# Side-chain substitutions in a minibinder against a CopG family regulator

A phenylalanine lies at the centre of the site studied here on a CopG family transcriptional regulator. It belongs to a largely helical surface on which hydrophobic side chains are bordered by charged ones. The binder is an 85-residue helical miniprotein. All structures and outcomes reflect how a computer model sees the interface, and none comes from an experiment.

Target sequence: MTTQKYDNSRSFKLSNQNIANIVEIQNKKGFKSDSEVIRFCLDFVKALIDKDLETQTIAKILEDVNSGSKR

Starting binder sequence: SDAEEAALAAELAGKSLQQIKDVLKDLAKEHEDVIDEYNRKIRDAERNGASGAEVQRLKDEKDNKLDRLLRKIIVTIAAIYAKMQ

The binder initially meets the target through its second and third helices. Substitutions are always in the binder, and each trial is made on, and compared with, the current lead, meaning the best design up to that point.

## The third helix and the edge near the target's Val65

Trial 1 applies Leu70Asn/Tyr81Leu to helix 3, and the predicted effect is negative. In the starting design, Leu70 rests against the target's Asp43 and Phe44, and Tyr81 against its Leu53 and Thr57. The variant cannot be placed reliably. A polar amide may be a poor partner for Phe44, but the loss of the ring at position 81 could also matter.

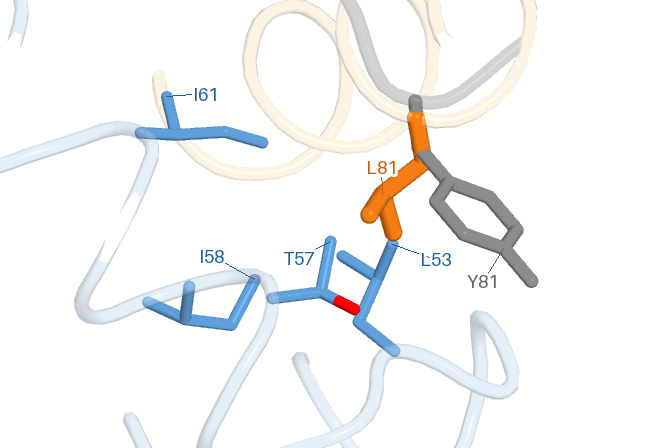
Tyr81Leu, overlaid on the earlier pose, near the target's Leu53, Thr57, Ile58 and Ile61, with the old side chain gray, the new one orange and target residues blue. Only one of the repeated predictions is pictured each time, with dashes for its possible hydrogen bonds; some don't hold up in repeat predictions, and the text doesn't count them.

Trial 2, Lys25Trp/Ala28Gln in helix 2, is predicted to stabilize the complex and becomes the current lead. Trp25 touches the target's Val65 as lysine did, but offers a broader nonpolar face. Gln28 hydrogen-bonds to the target's Asn66, where alanine had no lasting contact. Either could explain the gain. Elsewhere, the binder's Ile77 shifts from the target's Leu53 to Phe44 and Ile58, and its His31 loses a hydrogen bond to the target's Lys29.

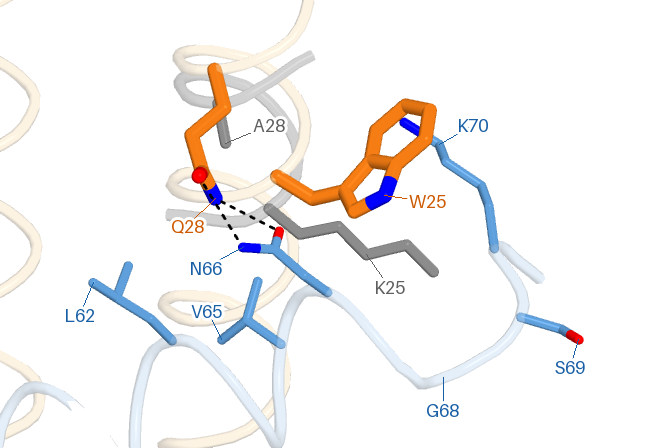
Lys25Trp/Ala28Gln beside the target's Leu62, Val65 and Asn66.

In trial 3, the Gln56Met/Leu70Ile variant is predicted to bind more weakly. Both sites are on helix 3. Gln56 has no regular partner, and methionine only grazes the target's N-terminal segment. Ile70 keeps the target's Phe44 and exchanges Asp43 for Phe40, while the binder's Ile77 moves from Phe44 to Leu62. Branching close to the backbone may disturb packing here, even though hydrophobicity is retained.

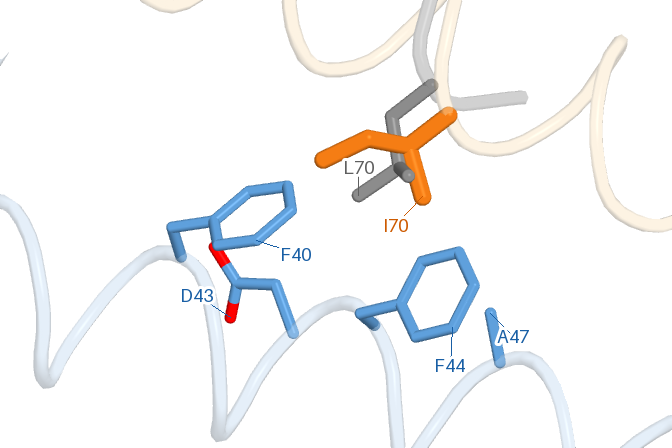
Leu70Ile with the target's Phe40, Asp43, Phe44 and Ala47.

Trial 4 introduces Trp25Ile/Ile77Trp, which is predicted to destabilize the complex severely. The substitutions remove the ring lying on the target's Val65 and put a bulky one where Ile77 meets its Phe44 and Ile58. No dependable binding mode emerges, so lost surface at one site cannot be distinguished from crowding at the other.

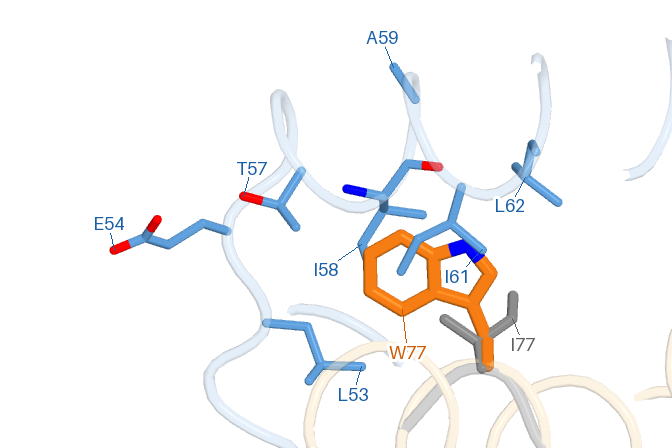
Ile77Trp, overlaid on the earlier pose, among the target's Leu53, Thr57, Ile58, Ile61 and Leu62.

## The polar margins and the hydrophobic strip

For Lys21Tyr/Ile35Val, in trial 5, the predicted effect is strongly negative. Near one end of helix 2, Lys21 forms a salt bridge with the target's Asp64 and touches Val65. Farther along, Ile35 lies over the target's Lys29, Gly30 and Phe31. Tyrosine cannot supply the positive charge and valine has less reach, either of which might explain why the model finds no clear placement.

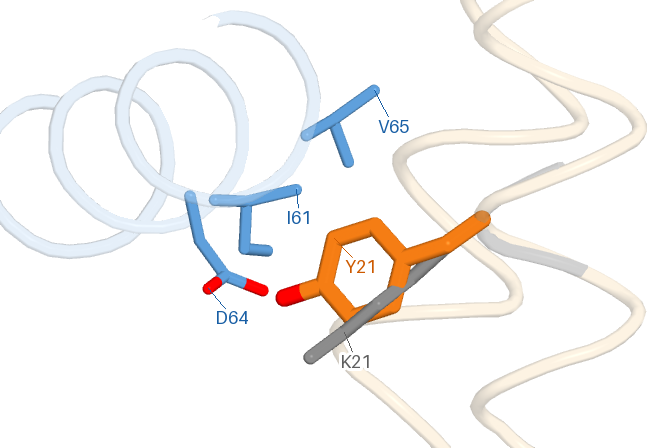
Lys21Tyr, overlaid on the earlier pose, facing the target's Ile61, Asp64 and Val65.

Trial 6, His31Lys/Ile35Thr, yields a binder predicted to bind much more weakly. In the current lead, His31 leans on the target's Phe40, a helical turn from the contact between Ile35 and the target's Lys29 to Phe31. The variant's position is uncertain. Replacing a ring with a charged chain and a hydrocarbon with a small alcohol plausibly deprives this patch of nonpolar cover.

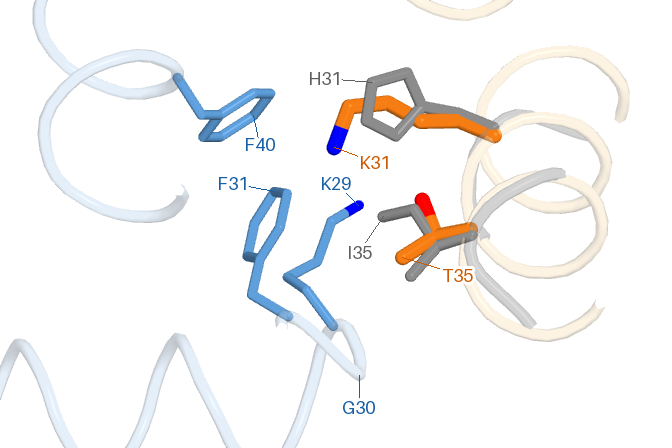
His31Lys/Ile35Thr, overlaid on the earlier pose, with the target's Lys29, Gly30, Phe31 and Phe40.

Trial 7 pairs Glu32Leu/Leu70Glu, with a large predicted destabilization. Glu32, on helix 2, only brushes the target's Lys29, whereas Leu70 sits directly on its Asp43 and Phe44. No trustworthy pose results. A carboxylate between an aspartate and an aromatic ring is the likelier difficulty, since it would face both repulsion and a loss of hydration.

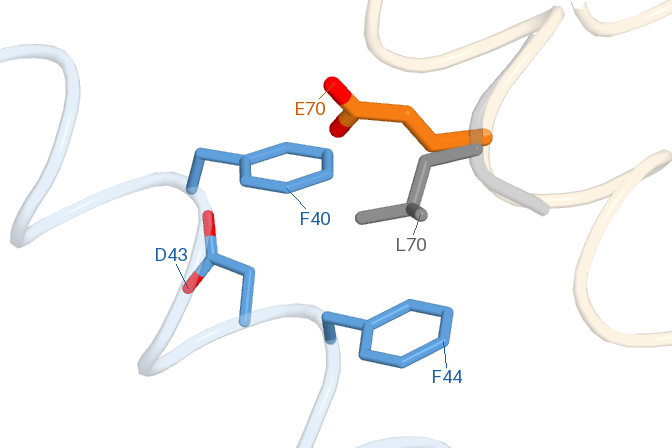
Leu70Glu, overlaid on the earlier pose, opposite the target's Phe40, Asp43 and Phe44.

Asp22Trp/Tyr81Trp, tested in trial 8, is predicted to weaken binding. Asp22 on helix 2 has a salt bridge to the target's Arg71, and tryptophan gives this up without finding another stable partner. Trp81 meets the target's Leu53 and Thr57 just as tyrosine does, so the larger ring brings no evident compensation.

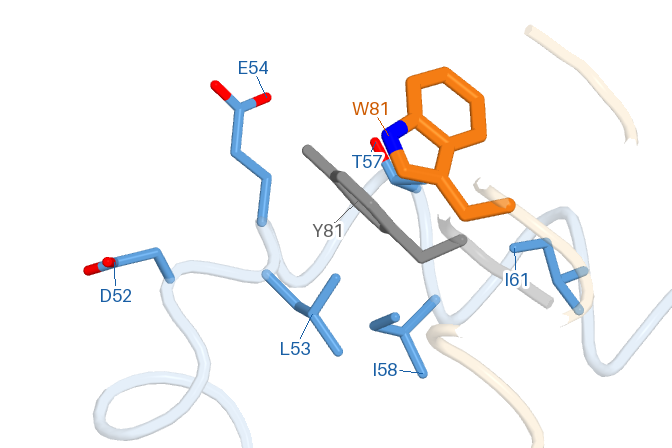
Tyr81Trp near the target's Leu53, Thr57, Ile58 and Ile61.

In trial 9, Glu32Ser/Asp63Leu has a negative predicted effect. Serine, like glutamate, makes only glancing contact with the target's Lys29. On helix 3, Asp63 forms a salt bridge to the target's Lys5 and both hydrogen-bonds to and rests on Tyr6. Leucine retains only the packing. The polar interactions therefore seem worth more than relief from the like charge of the target's nearby Glu36.

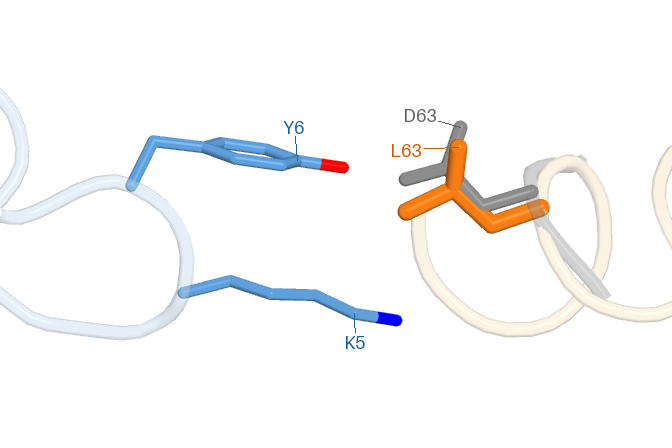
Asp63Leu beside the target's Lys5 and Tyr6.

Trial 10 makes Ile35Leu/Ile77Glu, and the complex is predicted to be far less stable. Leucine changes the shape presented to the target's Lys29, Gly30 and Phe31, while glutamate puts a charge where isoleucine meets its Phe44 and Ile58. The model settles on no convincing arrangement. Burying that charge is a plausible cause, although the change at position 35 may contribute.

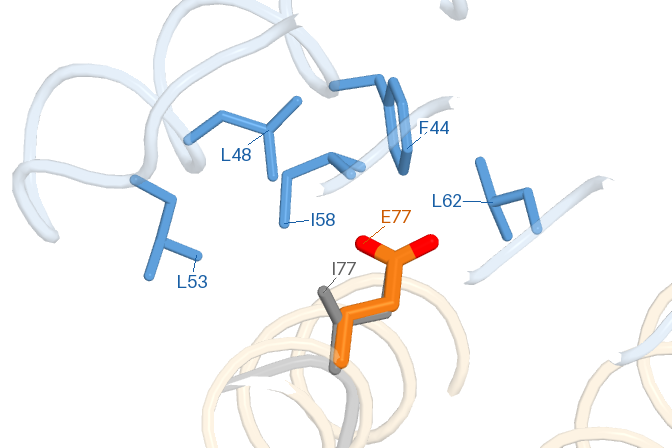
Ile77Glu, overlaid on the earlier pose, among the target's Phe44, Leu48, Leu53, Ile58 and Leu62.

## Around the target's Asp43 and Ala47

With Asp67Arg/Ile74Ala, both on helix 3, the trial 11 variant is predicted to bind more tightly and takes over as the current lead. Asp67 has no persistent contact, but arginine lies against the target's Asp43 and forms a salt bridge with it. Ala74 keeps the target's Ala47 and Leu48 while giving up Phe44 and Lys51.

New salt bridges also join the binder's Glu5 to the target's Lys51 and the binder's Asp63 to the target's Arg39. Leu70 of the binder gains the target's Phe40, while Ile77 leaves Phe44 and Ile58. The smaller residue may let the helix reseat, though its effect cannot be separated from that of the new charge pair.

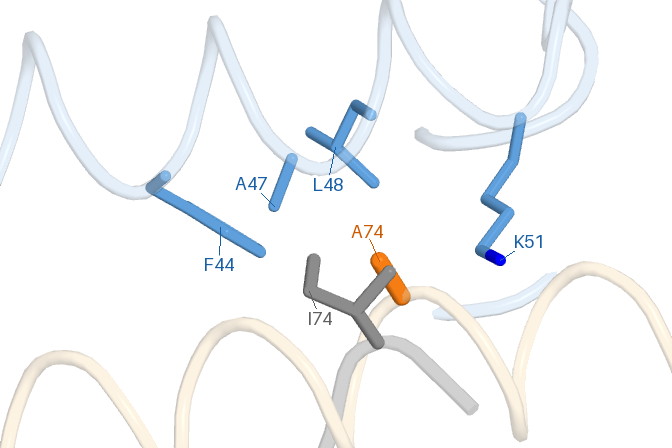
Ile74Ala facing the target's Phe44, Ala47, Leu48 and Lys51.

Trial 12, Asp63Glu/Ala74Tyr, is predicted to destabilize the complex greatly. Glutamate lengthens the acid that pairs with the target's Arg39, and tyrosine places a large ring where a methyl group meets its Ala47 and Leu48. The binder has no well-defined pose. Crowding at position 74 is a reasonable inference, but altered salt-bridge geometry is also possible.

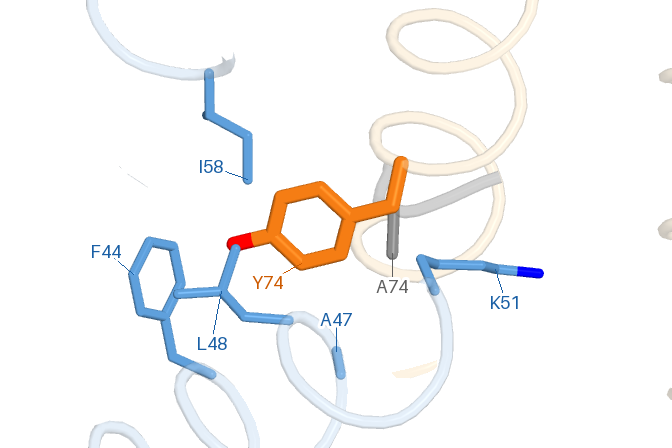
Ala74Tyr with the target's Phe44, Ala47, Leu48, Lys51 and Ile58.

## The ends of the binding face

The predicted effect of Asp60Asn/Ile77Leu in trial 13 is negative. On helix 3, Asp60 only skims the target's Lys5 and Tyr6, and asparagine adds a hydrogen bond to the backbone of Gln4. Ile77 by now touches the target's Leu53, Ile61 and Leu62, and leucine loses Leu62. The binder's Trp25 and Gln28 also release the target's Val65 and Asn66. These losses apparently outweigh new contacts with the target's Gln4, Asp50 and Asp64.

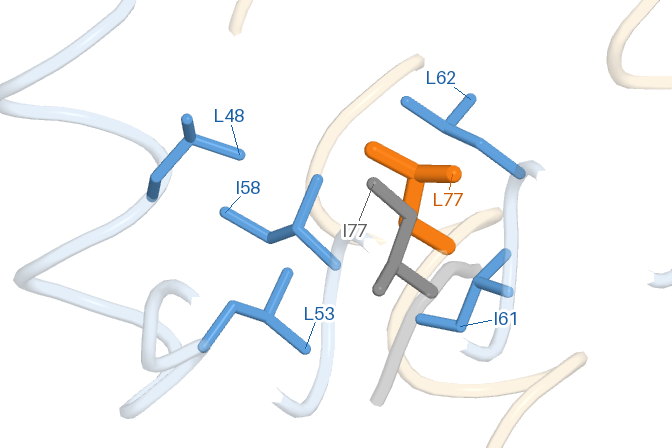
Ile77Leu among the target's Leu48, Leu53, Ile58, Ile61 and Leu62.

Trial 14 introduces Glu32Asn/Tyr81His, which is predicted to stabilize the complex and is carried forward as the current lead. Asn32 hydrogen-bonds to the target's Lys29, which glutamate hardly reaches. Near the end of helix 3, His81 preserves contact with the target's Leu53 and Thr57 using a smaller ring. The hydrogen bond is the visible gain, but the histidine may help as well.

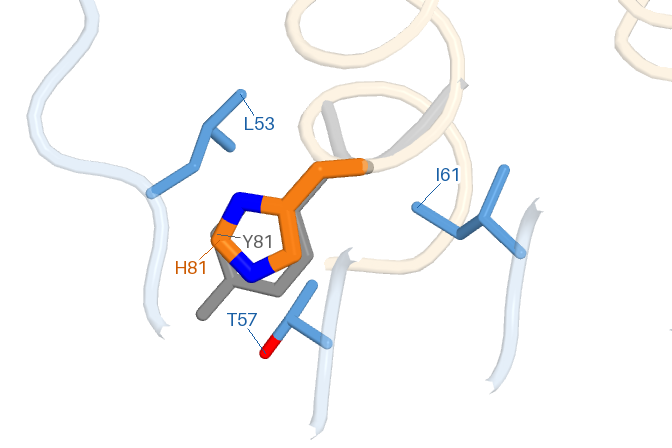
Tyr81His against the target's Leu53, Thr57 and Ile61.

## The central helix 3 contacts and their surroundings

In trial 15, Asn32Asp/Ala74Tyr is predicted to bind far more weakly. Asp32 turns the hydrogen bond with the target's Lys29 into a salt bridge. Tyr74 extends beyond the target's Ala47 and Leu48 to Phe44, Lys51 and Ile58, and hydrogen-bonds to the Phe44 backbone. However, the binder's Ile73 loses the target's Phe44 and its Ala78 loses Lys51. Both variants containing Tyr74 fare poorly, suggesting that the ring displaces its neighbours despite making contacts of its own.

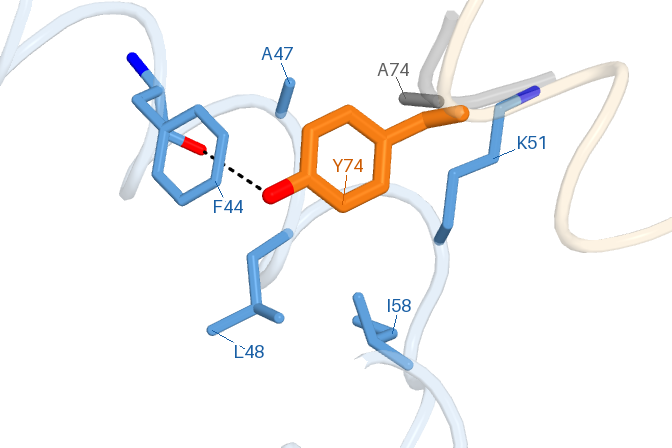
Ala74Tyr surrounded by the target's Phe44, Ala47, Leu48, Lys51 and Ile58.

Asp63Thr/Leu70Lys, in trial 16, has a strongly negative predicted effect. Asp63 interacts with the target's Tyr6 and Arg39, and Leu70 covers its Phe40, Asp43 and Phe44. The variant's docking is unresolved. Threonine cannot make the salt bridge, and although lysine could in principle pair with Asp43, its charge probably suits the flanking phenylalanines poorly.

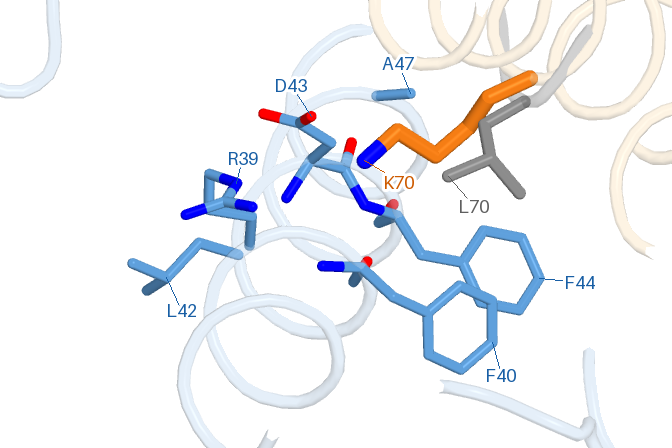
Leu70Lys, overlaid on the earlier pose, near the target's Arg39, Phe40, Asp43 and Phe44.

Trial 17, Lys59Arg/Leu66Pro, is predicted to destabilize the complex. The original residues lightly touch the target's Tyr6 and Phe31, respectively, and neither replacement holds a contact. The binder's His31 regains a hydrogen bond to the target's Lys29, while its Asn39 loses the target's Lys32. These small changes explain little, but proline lacks a backbone hydrogen-bond donor and may distort helix 3.

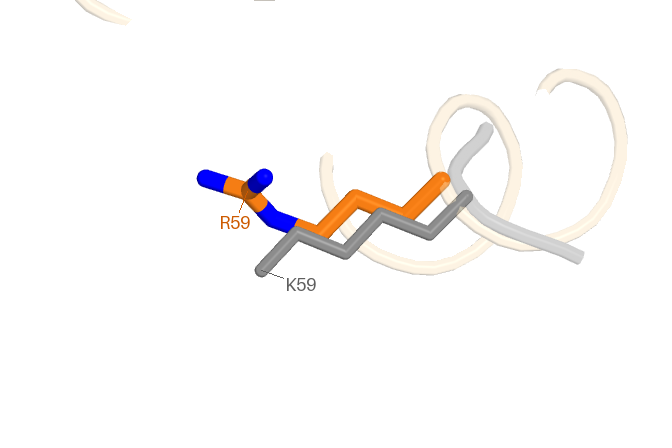
Lys59Arg, with no target residue near enough to be drawn.

Trial 18 applies Leu70Trp/Arg71Tyr, and binding is predicted to be much weaker. Trp70 keeps leucine's partners and hydrogen-bonds to the backbone of the target's Phe40. Tyr71 lies on the target's Ala47 and Asp50 and hydrogen-bonds to Asp50, whereas arginine only grazes Ala47. The binder also gains packing on the target's Lys51, but its Arg67 no longer rests on Asp43, nor its Ile73 on Phe44. The adjacent rings may wedge the helix out of position, as the contacts alone do not account for so large a loss.

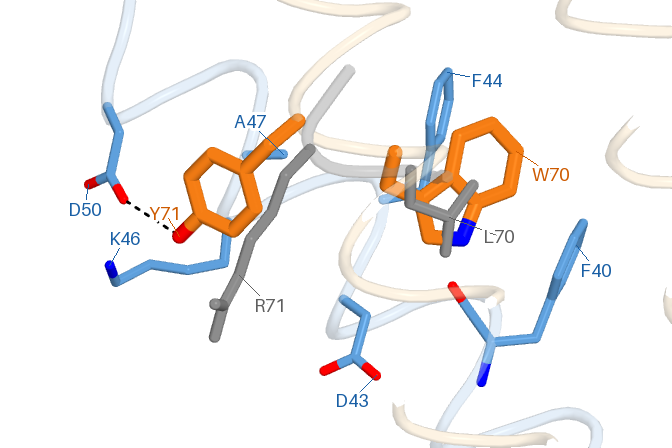
Leu70Trp/Arg71Tyr with the target's Phe40, Asp43, Phe44, Ala47 and Asp50.

## The resulting interface

The best design overall is that of trial 14, carrying Lys25Trp/Ala28Gln/Glu32Asn/Asp67Arg/Ile74Ala/Tyr81His. It is predicted to bind much more tightly than the starting design, and its interface is modelled with confidence.

Final binder sequence: SDAEEAALAAELAGKSLQQIKDVLWDLQKEHNDVIDEYNRKIRDAERNGASGAEVQRLKDEKDNKLRRLLRKIAVTIAAIHAKMQ

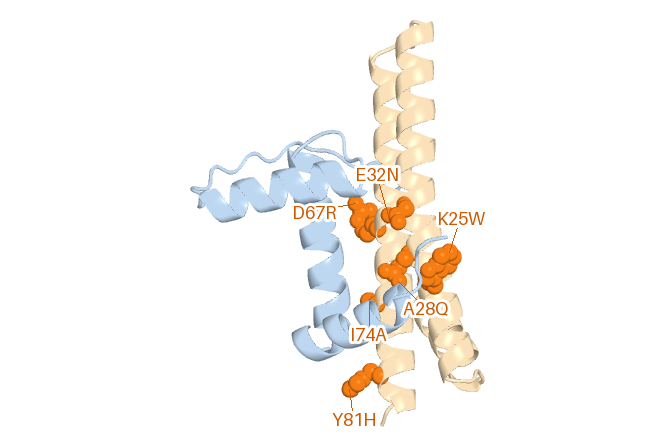
The whole final complex, with the target pale blue, the binder pale orange and side chains that differ from the start as orange spheres.

Because every trial changes a pair of residues, preferences at single positions remain inferences. The predictions favor modestly sized hydrophobic side chains along helix 3: Leu70 on the target's Phe40 and Phe44, Ile73 on Phe44, Ala74 against Ala47 and Leu48, and Ile77 on Leu53, Ile61 and Leu62, with the compact ring of His81 beside Leu53 and Thr57. On helix 2, they favor Trp25 over the target's Val65, His31 on Phe40 and Ile35 on the stretch from Lys29 to Phe31.

Around this core, the predictions favor complementary polar groups. The binder's Lys21, Lys62 and Arg67 meet the target's Asp64, Glu36 and Asp43, and its Glu5 and Asp63 meet the target's Lys51 and Arg39. The amides of Gln28 and Asn32 hydrogen-bond to the target's Asn66 and Lys29.

The features to avoid, by these predictions, are charge at binder positions 70 or 77, large rings at 70, 74 or 77, loss of the border salt bridges, and proline within helix 3. Even conservative replacements of Ile35, Asp63, Leu70 and Ile77 appear only in variants predicted to bind more weakly, so this surface seems to reward a close fit more than added bulk.